# Mutating a nanobody against a bacterial OST-type HTH domain protein

The target is a bacterial HTH OST-type domain-containing protein, or possibly one domain of it: MRKESIPVDLDIVNDIIKELFNKKDVIRTSDIIRQYCGGFYSNKGISAFRSFNAQFGKLLKRNEEFLGIHEVRAGVSEKDDLDHPTTTSEWEGSVS

The starting binder is a nanobody: EVQLVESGGGLVQAGGSLRLSCVASGIDLEDHFLAWYRQPPGNERDWVATIFKEWIEYADSVKGRFTVSRDNAKNTLYLQMNSLEPEDTATYYCWDYRSRIWGQGTLVTVSS

Computed backbone of the complex, before any changes:
């Protein structure tokens, strides 16, 4: 059994996703990270966040059916919580 | 109010070991991204390591020599530094990404 590479509980992620969809029709990976971790930080000069953010996105992609989402855009420009430019993915709900 | 207080710095011989502590108040360290940084004399702050829960990443220059750990009961972050080299001489800081708070720093001097 392969161990998750980041310490993320999918049941908590699922609850966050439901809460975000109460407010928006399209949600971002960065918004999920902000709510789960208390902040979203880019990889400017720190490889740790590149790895963490990438692993979080892969976790969402691997679990699209369980989470009831599908990716609608990649490479969406935004700023992290320290005002560094970065990109994120956007998701819509897949379950009706 | 968030405070981070580093301690454990001092003078140590090359090849030696030292453990730094960062005691937090006003936040629960378990739920935050935290980092160790260091500032060599006359240089910019360099990233050393980042921790979130059980997930830890290290800078290449310290990987295998430095270990980060956390004691949740004491709300304390540790940096175990082994096989110290003169290039490790710096003021070491802990940093909380969410509150954007630095500690005051603790000086580590590694003599040859």
């Amino acid at each position: 059994m392969r161990k998750e590479s980041i310490p993320v509980d999918l049941d908590i992620v699922n609850d966050i996703i439901k809460e975000l969809f109460n407010k928006k029709d399209v949600i971002r990976t960065s918004d999920i990270i902000r709510q789960y971790c208390g902040g979203f930080y880019s990889n400017k000069g720190i490889s740790a966040f590149r790895s963490f953010n990438a692993q979080f996105g892969k976790l969402l992609k691997r679990n699209e059916e369980f989470l009831g989402i599908h990716e609608v855009r990649a490479g969406v420009s935004e700023k992290d919580d320290l005002d560094h430019p970065t990109t994120t993915s956007e998701w819509e709900g897949s379950v009706s | 109010e968030v405070q981070l207080v580093e301690s454990g710095g001092g003078l140590v011989q090359a090849g030696g070991s030292l453990r730094l502590s960062c005691v937090a108040s006003g936040i629960d360290l378990e739920d935050h991204f935290l980092a160790w940084y260091r500032q060599p004399p006359g240089n910019e702050r360099d990233w050393v390591a980042t921790i979130f829960k059980e997930w830890i990443e290290y800078a290449d220059s310290v990987k295998g020599r430095f270990t980060v750990s956390r004691d949740n009961a004491k709300n304390t972050l540790y940096l175990q530094m082994n096989s110290l080299e003169p290039e490790d001489t710096a003021t070491y800081y802990c940093w909380d990404y969410r509150s954007r708070i630095w500690g005051q720093g603790t000086l580590v001097t590694v003599s040859s």

The site combines helical target residues, including Tyr36, Cys37, Ala48, Phe49 and Phe52, with loop residues such as Ile6, Pro7, Gly38, Tyr41, Ile46, Asp81 and Leu82. Both chains have a Phe52, and both are numbered sequentially rather than by an antibody scheme.

All structures and effects here come from computation, not experiment. Each mutant is built on, and compared with, the best design so far, called the template.

1. Y97N changes the binder's CDR3, where Tyr97 packs against target Tyr41 and Phe49 and makes a backbone hydrogen bond to Tyr41. In this mutant, the predicted hold on the target is weaker. No reliable pose emerges, but small, polar asparagine is probably a poor substitute for a ring among aromatic neighbours.

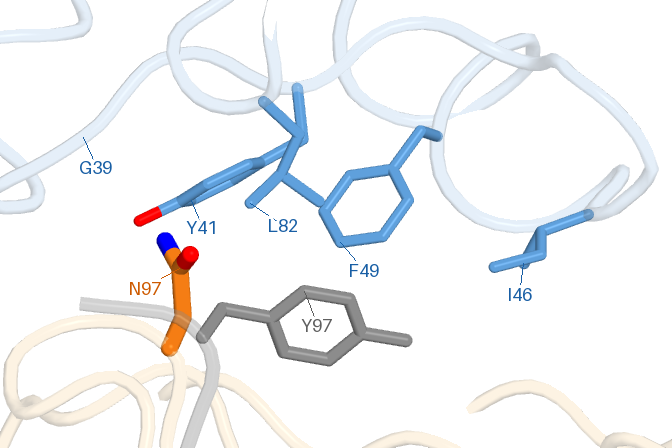
Y97N overlaid on the template's pose near target Tyr41 and Phe49, with the old side chain gray, the new one orange and target residues blue. Throughout, dashed lines are the polar contacts of just the one model drawn; the text counts only contacts that most of the models share.

2. F33Y/F52P alters the binder's CDR1 Phe33, which touches target Cys37, Tyr41, Phe49 and Phe52, and its CDR2 Phe52, which touches target Pro7, Tyr36, Cys37 and Phe52. The mutant is predicted to underperform the template. Its placement is uncertain, and either the added hydroxyl or proline's constrained backbone and missing aromatic surface could be responsible.

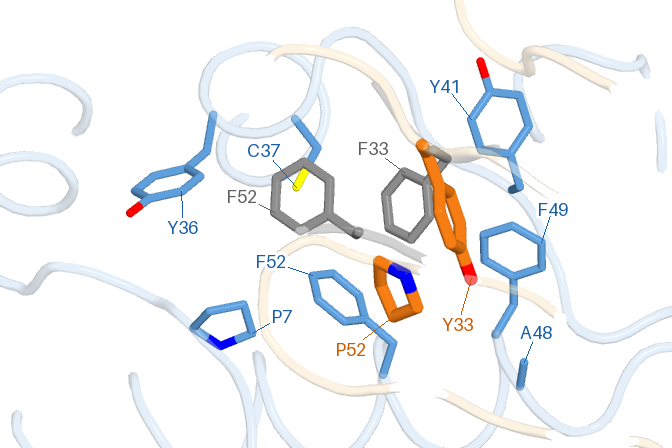
F33Y/F52P overlaid on the template's pose near target Pro7, Tyr36, Cys37 and Phe52.

3. R100Y replaces a CDR3 arginine that hydrogen-bonds to the backbone of target Asp81 and rests on Leu82. If it goes ahead, the template is expected to remain the better binder. The mutant has no dependable pose, though a rigid ring would plausibly struggle to copy arginine's flexible reach to that backbone.

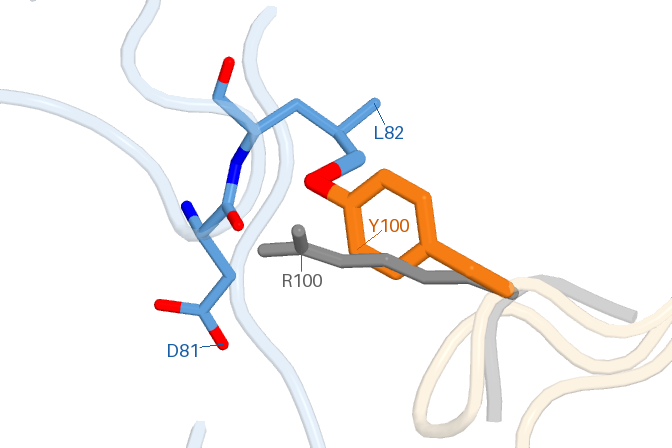
R100Y beside target Asp81 and Leu82.

4. D31Y/H32R changes CDR1, where Asp31 only grazes target Cys37 and His32 has no lasting contact. Once both mutations are in, predicted affinity is higher, and this becomes the template. Both new residues merely brush Cys37, while binder Lys53 gains a hydrogen bond to the backbone of target Pro7. The benefit may be indirect, and neither mutation can be credited alone.

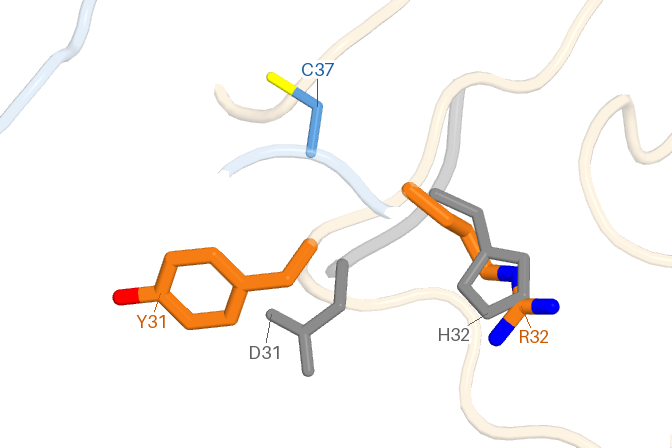
D31Y/H32R near target Cys37.

5. K53L/W55F targets CDR2: Lys53 packs on target Pro7 and bonds to its backbone, while Trp55 lies against target Ile6, Pro7, Ala48 and Phe52. This mutant is predicted to stick far worse than the template. It cannot be placed with confidence. Leucine has no side-chain hydrogen-bond donor and phenylalanine covers less surface than tryptophan, so either loss could matter.

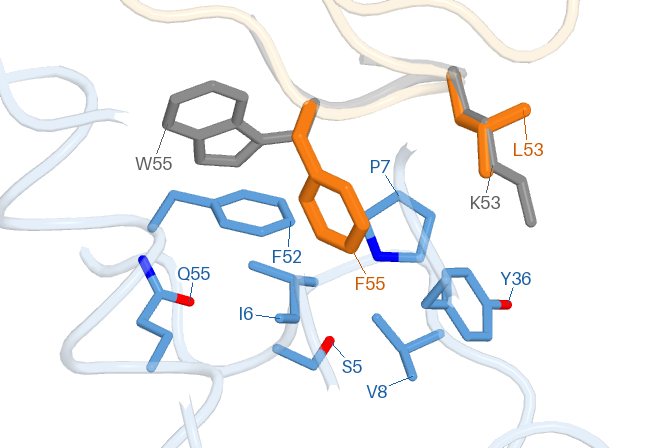
K53L/W55F overlaid on the template's pose near target Ile6, Pro7 and Phe52.

6. F33Y, now by itself, adds a hydroxyl to the binder ring that meets target Cys37, Tyr41, Phe49 and Phe52. Under this mutation, the modelled interaction is strongly disfavoured. No trustworthy pose results. The likely problem is a polar group in a snug, hydrophobic spot, which may also have contributed in mutant 2.

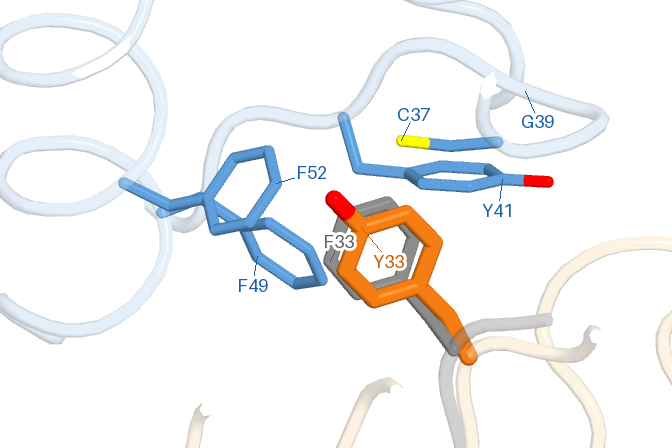
F33Y overlaid on the template's pose among target Cys37, Tyr41, Phe49 and Phe52.

7. T50L/I56T changes CDR2 Thr50, which in the template touches target Phe49, and Ile56, which has no steady contact. The predicted hold is much stronger, making this the new template. Leu50 reaches target Ile46 as well as Phe49, and Thr56 stays off the target. Elsewhere, binder Tyr31 picks up target Ile12, and binder Arg98 loses its backbone hydrogen bond to Tyr41. A nonpolar residue at 50 plausibly suits this greasy patch, but the two mutations are not tested separately.

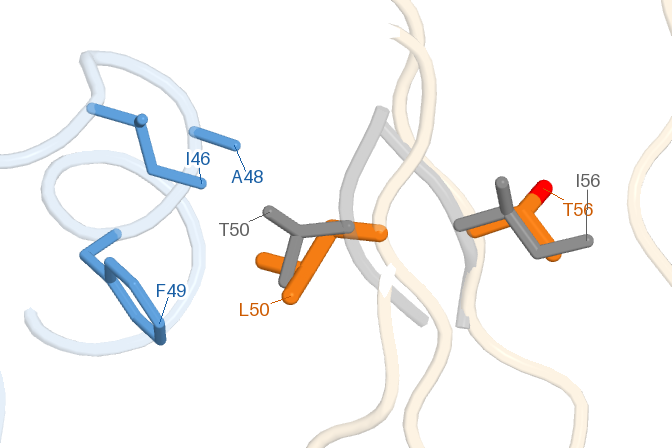
T50L/I56T near target Ile46, Ala48 and Phe49.

8. E30S removes a CDR1 charge that makes no consistent contact with the target. The mutant is predicted to perform like the template, which is kept. Ser30 also stays clear of the target. Binder Tyr31 loses its contact with target Ile12, suggesting that this contact counts for little.

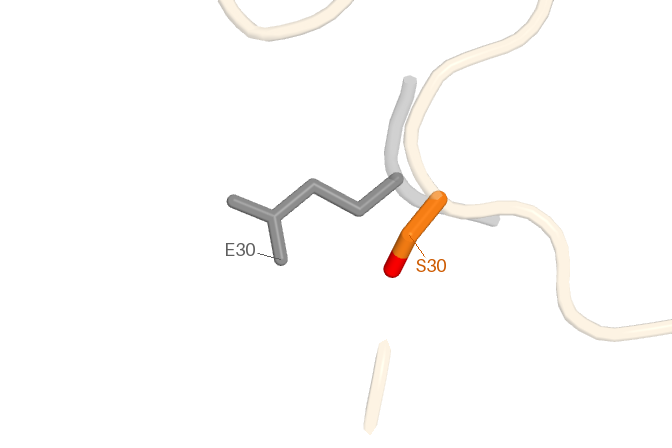
E30S, with no target residue close enough to be drawn.

9. R32S/Y97N swaps binder Arg32, barely in reach of target Cys37, and Tyr97, which now packs on target Tyr41, Phe49 and Leu82 and has a backbone hydrogen bond to Tyr41. With this pair, the template is expected to be the better binder by far. Ser32 still skims Cys37. Asn97 bonds to the Cys37 backbone and touches Tyr41, but gives up Phe49, Leu82 and the old hydrogen bond, while binder Leu50 loses target Ile46. As in mutant 1, the missing ring is a likely cause, though R32S may contribute.

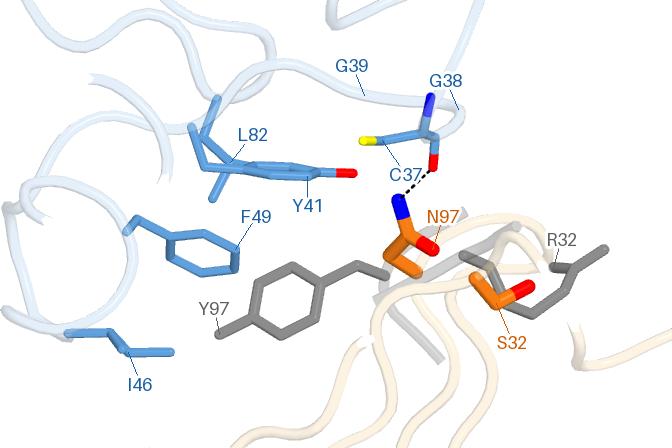
R32S/Y97N near target Cys37, Tyr41, Phe49 and Leu82.

10. R98Q replaces a CDR3 arginine that, by this stage, only packs on target Gly38. Once glutamine is in the sequence, computed affinity is higher, and the mutant becomes the template. Gln98 touches the same glycine, so the contacts do not explain the gain. Perhaps a shorter, neutral side chain is easier to accommodate than an unpaired charge.

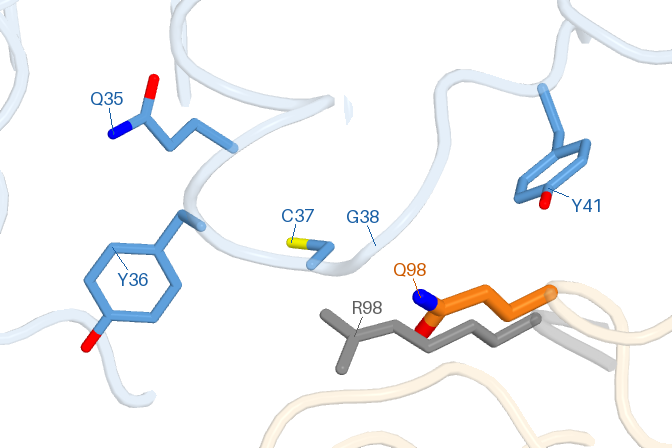
R98Q beside target Cys37, Gly38 and Tyr41.

11. F33M/L50K changes binder Phe33, set among target Cys37, Tyr41, Phe49 and Phe52, and Leu50, now against target Ile46, Ala48 and Phe49. The mutant is predicted to stick far worse than the template. Its pose is unresolved. Methionine lacks a flat aromatic face and lysine brings charge to a nonpolar patch, and either could account for the drop.

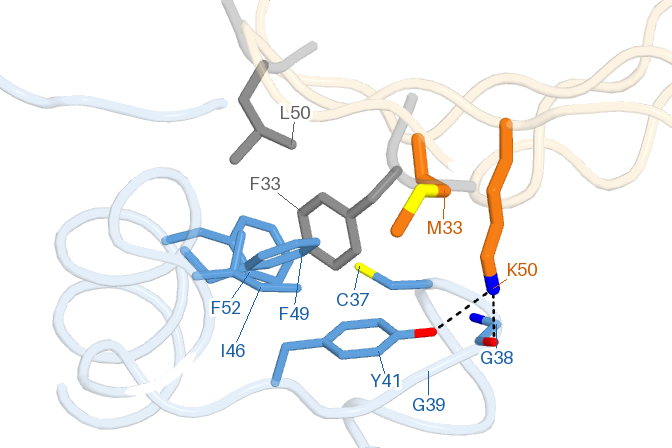
F33M/L50K near target Tyr41, Ile46, Phe49 and Phe52.

12. L50V shortens the binder side chain that covers target Ile46, Ala48 and Phe49. The modelled interaction is essentially unaffected, and Leu50 stays. Val50 retains only Ile46, which suggests that being nonpolar matters more here than leucine's full reach.

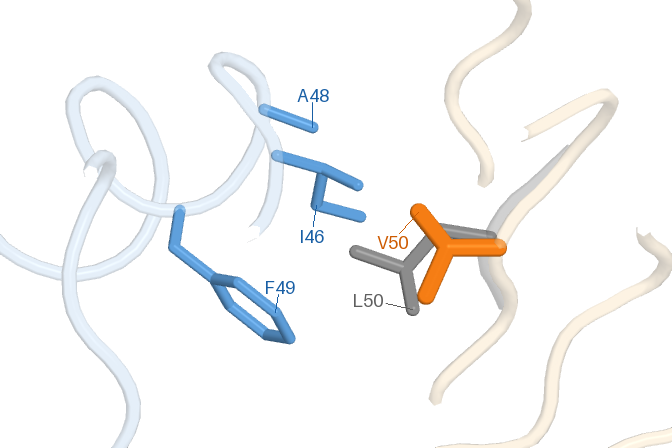
L50V beside target Ile46, Ala48 and Phe49.

13. L50R/E57Q replaces the same leucine along with CDR2 Glu57, which rests on target Ala48. In this mutant, the predicted hold is much weaker. No convincing pose is found. Together with mutant 11, this points to trouble with a long, positive side chain at 50, although both carry a second mutation.

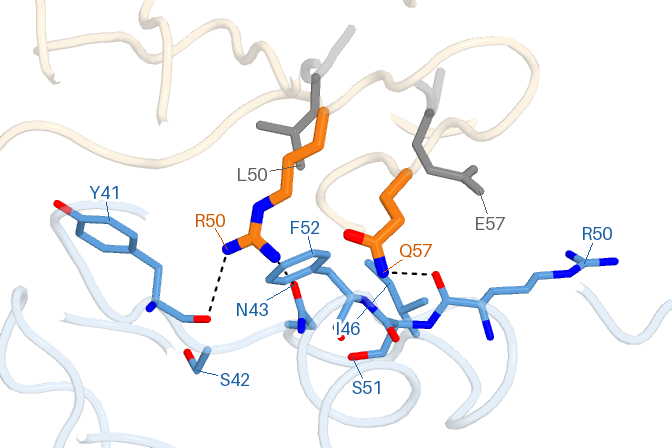
L50R/E57Q near target Tyr41, Ile46 and Phe52.

14. Y31M/F33Y alters binder Tyr31, now lying on target Tyr36, and Phe33 in its cluster of target Cys37, Tyr41, Phe49 and Phe52. The mutant is predicted to underperform the template by a wide margin. Met31 and Tyr33 keep the same partners, so contacts alone give no explanation. Given mutant 6, the hydroxyl at 33 is the main suspect.

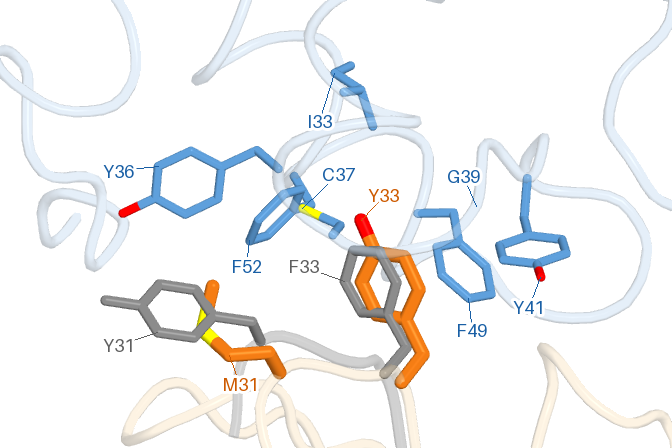
Y31M/F33Y near target Tyr36, Cys37, Tyr41, Phe49 and Phe52.

15. Y31L/F33Y revisits those binder positions, this time with leucine replacing the ring on target Tyr36. If it goes ahead, the template is expected to remain much the better binder. Leu31 leaves Tyr36 and only grazes target Cys37, Tyr33 keeps the old neighbours, and binder Leu50 loses target Ile46. Because F33Y is costly alone, this says little about position 31.

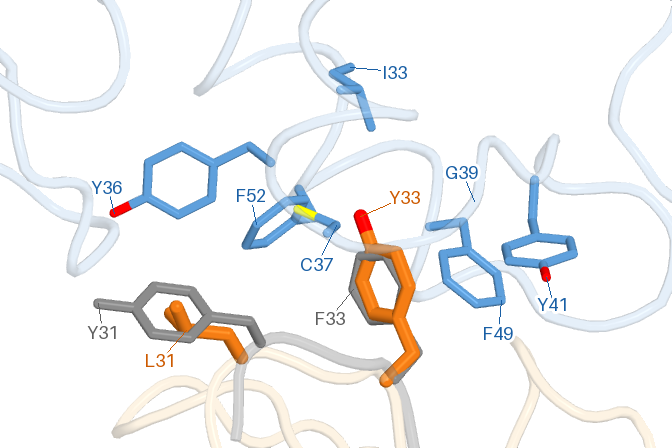
Y31L/F33Y near target Tyr36, Cys37, Tyr41, Phe49 and Phe52.

16. Y97F removes the hydroxyl from the binder ring that packs on target Tyr41, Phe49 and Leu82. With phenylalanine in place, predicted affinity is lower. Phe97 preserves those contacts and the backbone hydrogen bond to Tyr41, and even adds target Ile46. The hydroxyl seems to help in a way the contacts do not reveal.

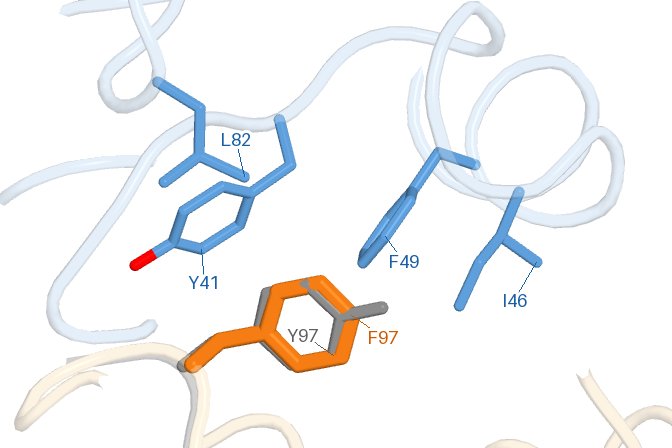
Y97F among target Tyr41, Ile46, Phe49 and Leu82.

The best design is mutant 10, carrying D31Y/H32R/T50L/I56T/R98Q. It has a confidently modelled interface and is predicted to bind far better than the starting nanobody.

Its sequence is: EVQLVESGGGLVQAGGSLRLSCVASGIDLEYRFLAWYRQPPGNERDWVALIFKEWTEYADSVKGRFTVSRDNAKNTLYLQMNSLEPEDTATYYCWDYQSRIWGQGTLVTVSS

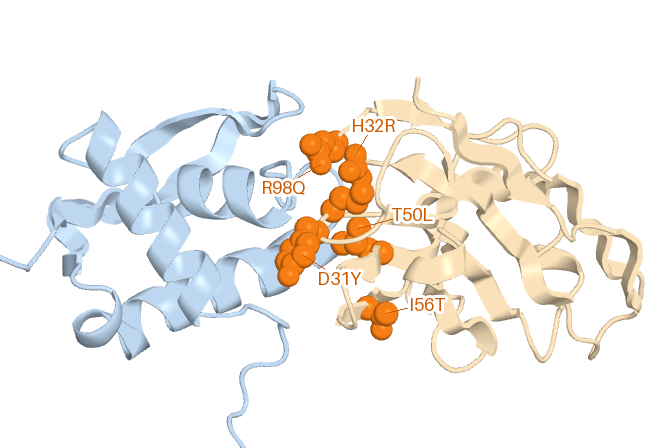
The final complex, with the target pale blue, the binder pale orange and side chains that differ from the start as orange spheres.

For this target, the predictions favour an aromatic core. Binder position 33 wants phenylalanine against target Cys37, Tyr41, Phe49 and Phe52, while position 97 wants tyrosine against target Tyr41, Phe49 and Leu82. These similar rings are not interchangeable at either position. Binder Phe52, Lys53 and Trp55 cover the area around target Pro7 and look worth keeping, though they are only changed in double mutants. Binder Trp47, never mutated, packs on target Ile46 and Ala48.

Around that core, the models favour leucine or valine at binder position 50, glutamine over arginine at 98, and arginine at 100 to reach the backbone of target Asp81. Binder Tyr31 and Arg32 help as a pair, while position 30 tolerates serine. The predictions argue against a hydroxyl on the ring at 33, asparagine or phenylalanine at 97, tyrosine at 100 and, probably, positive charge at 50.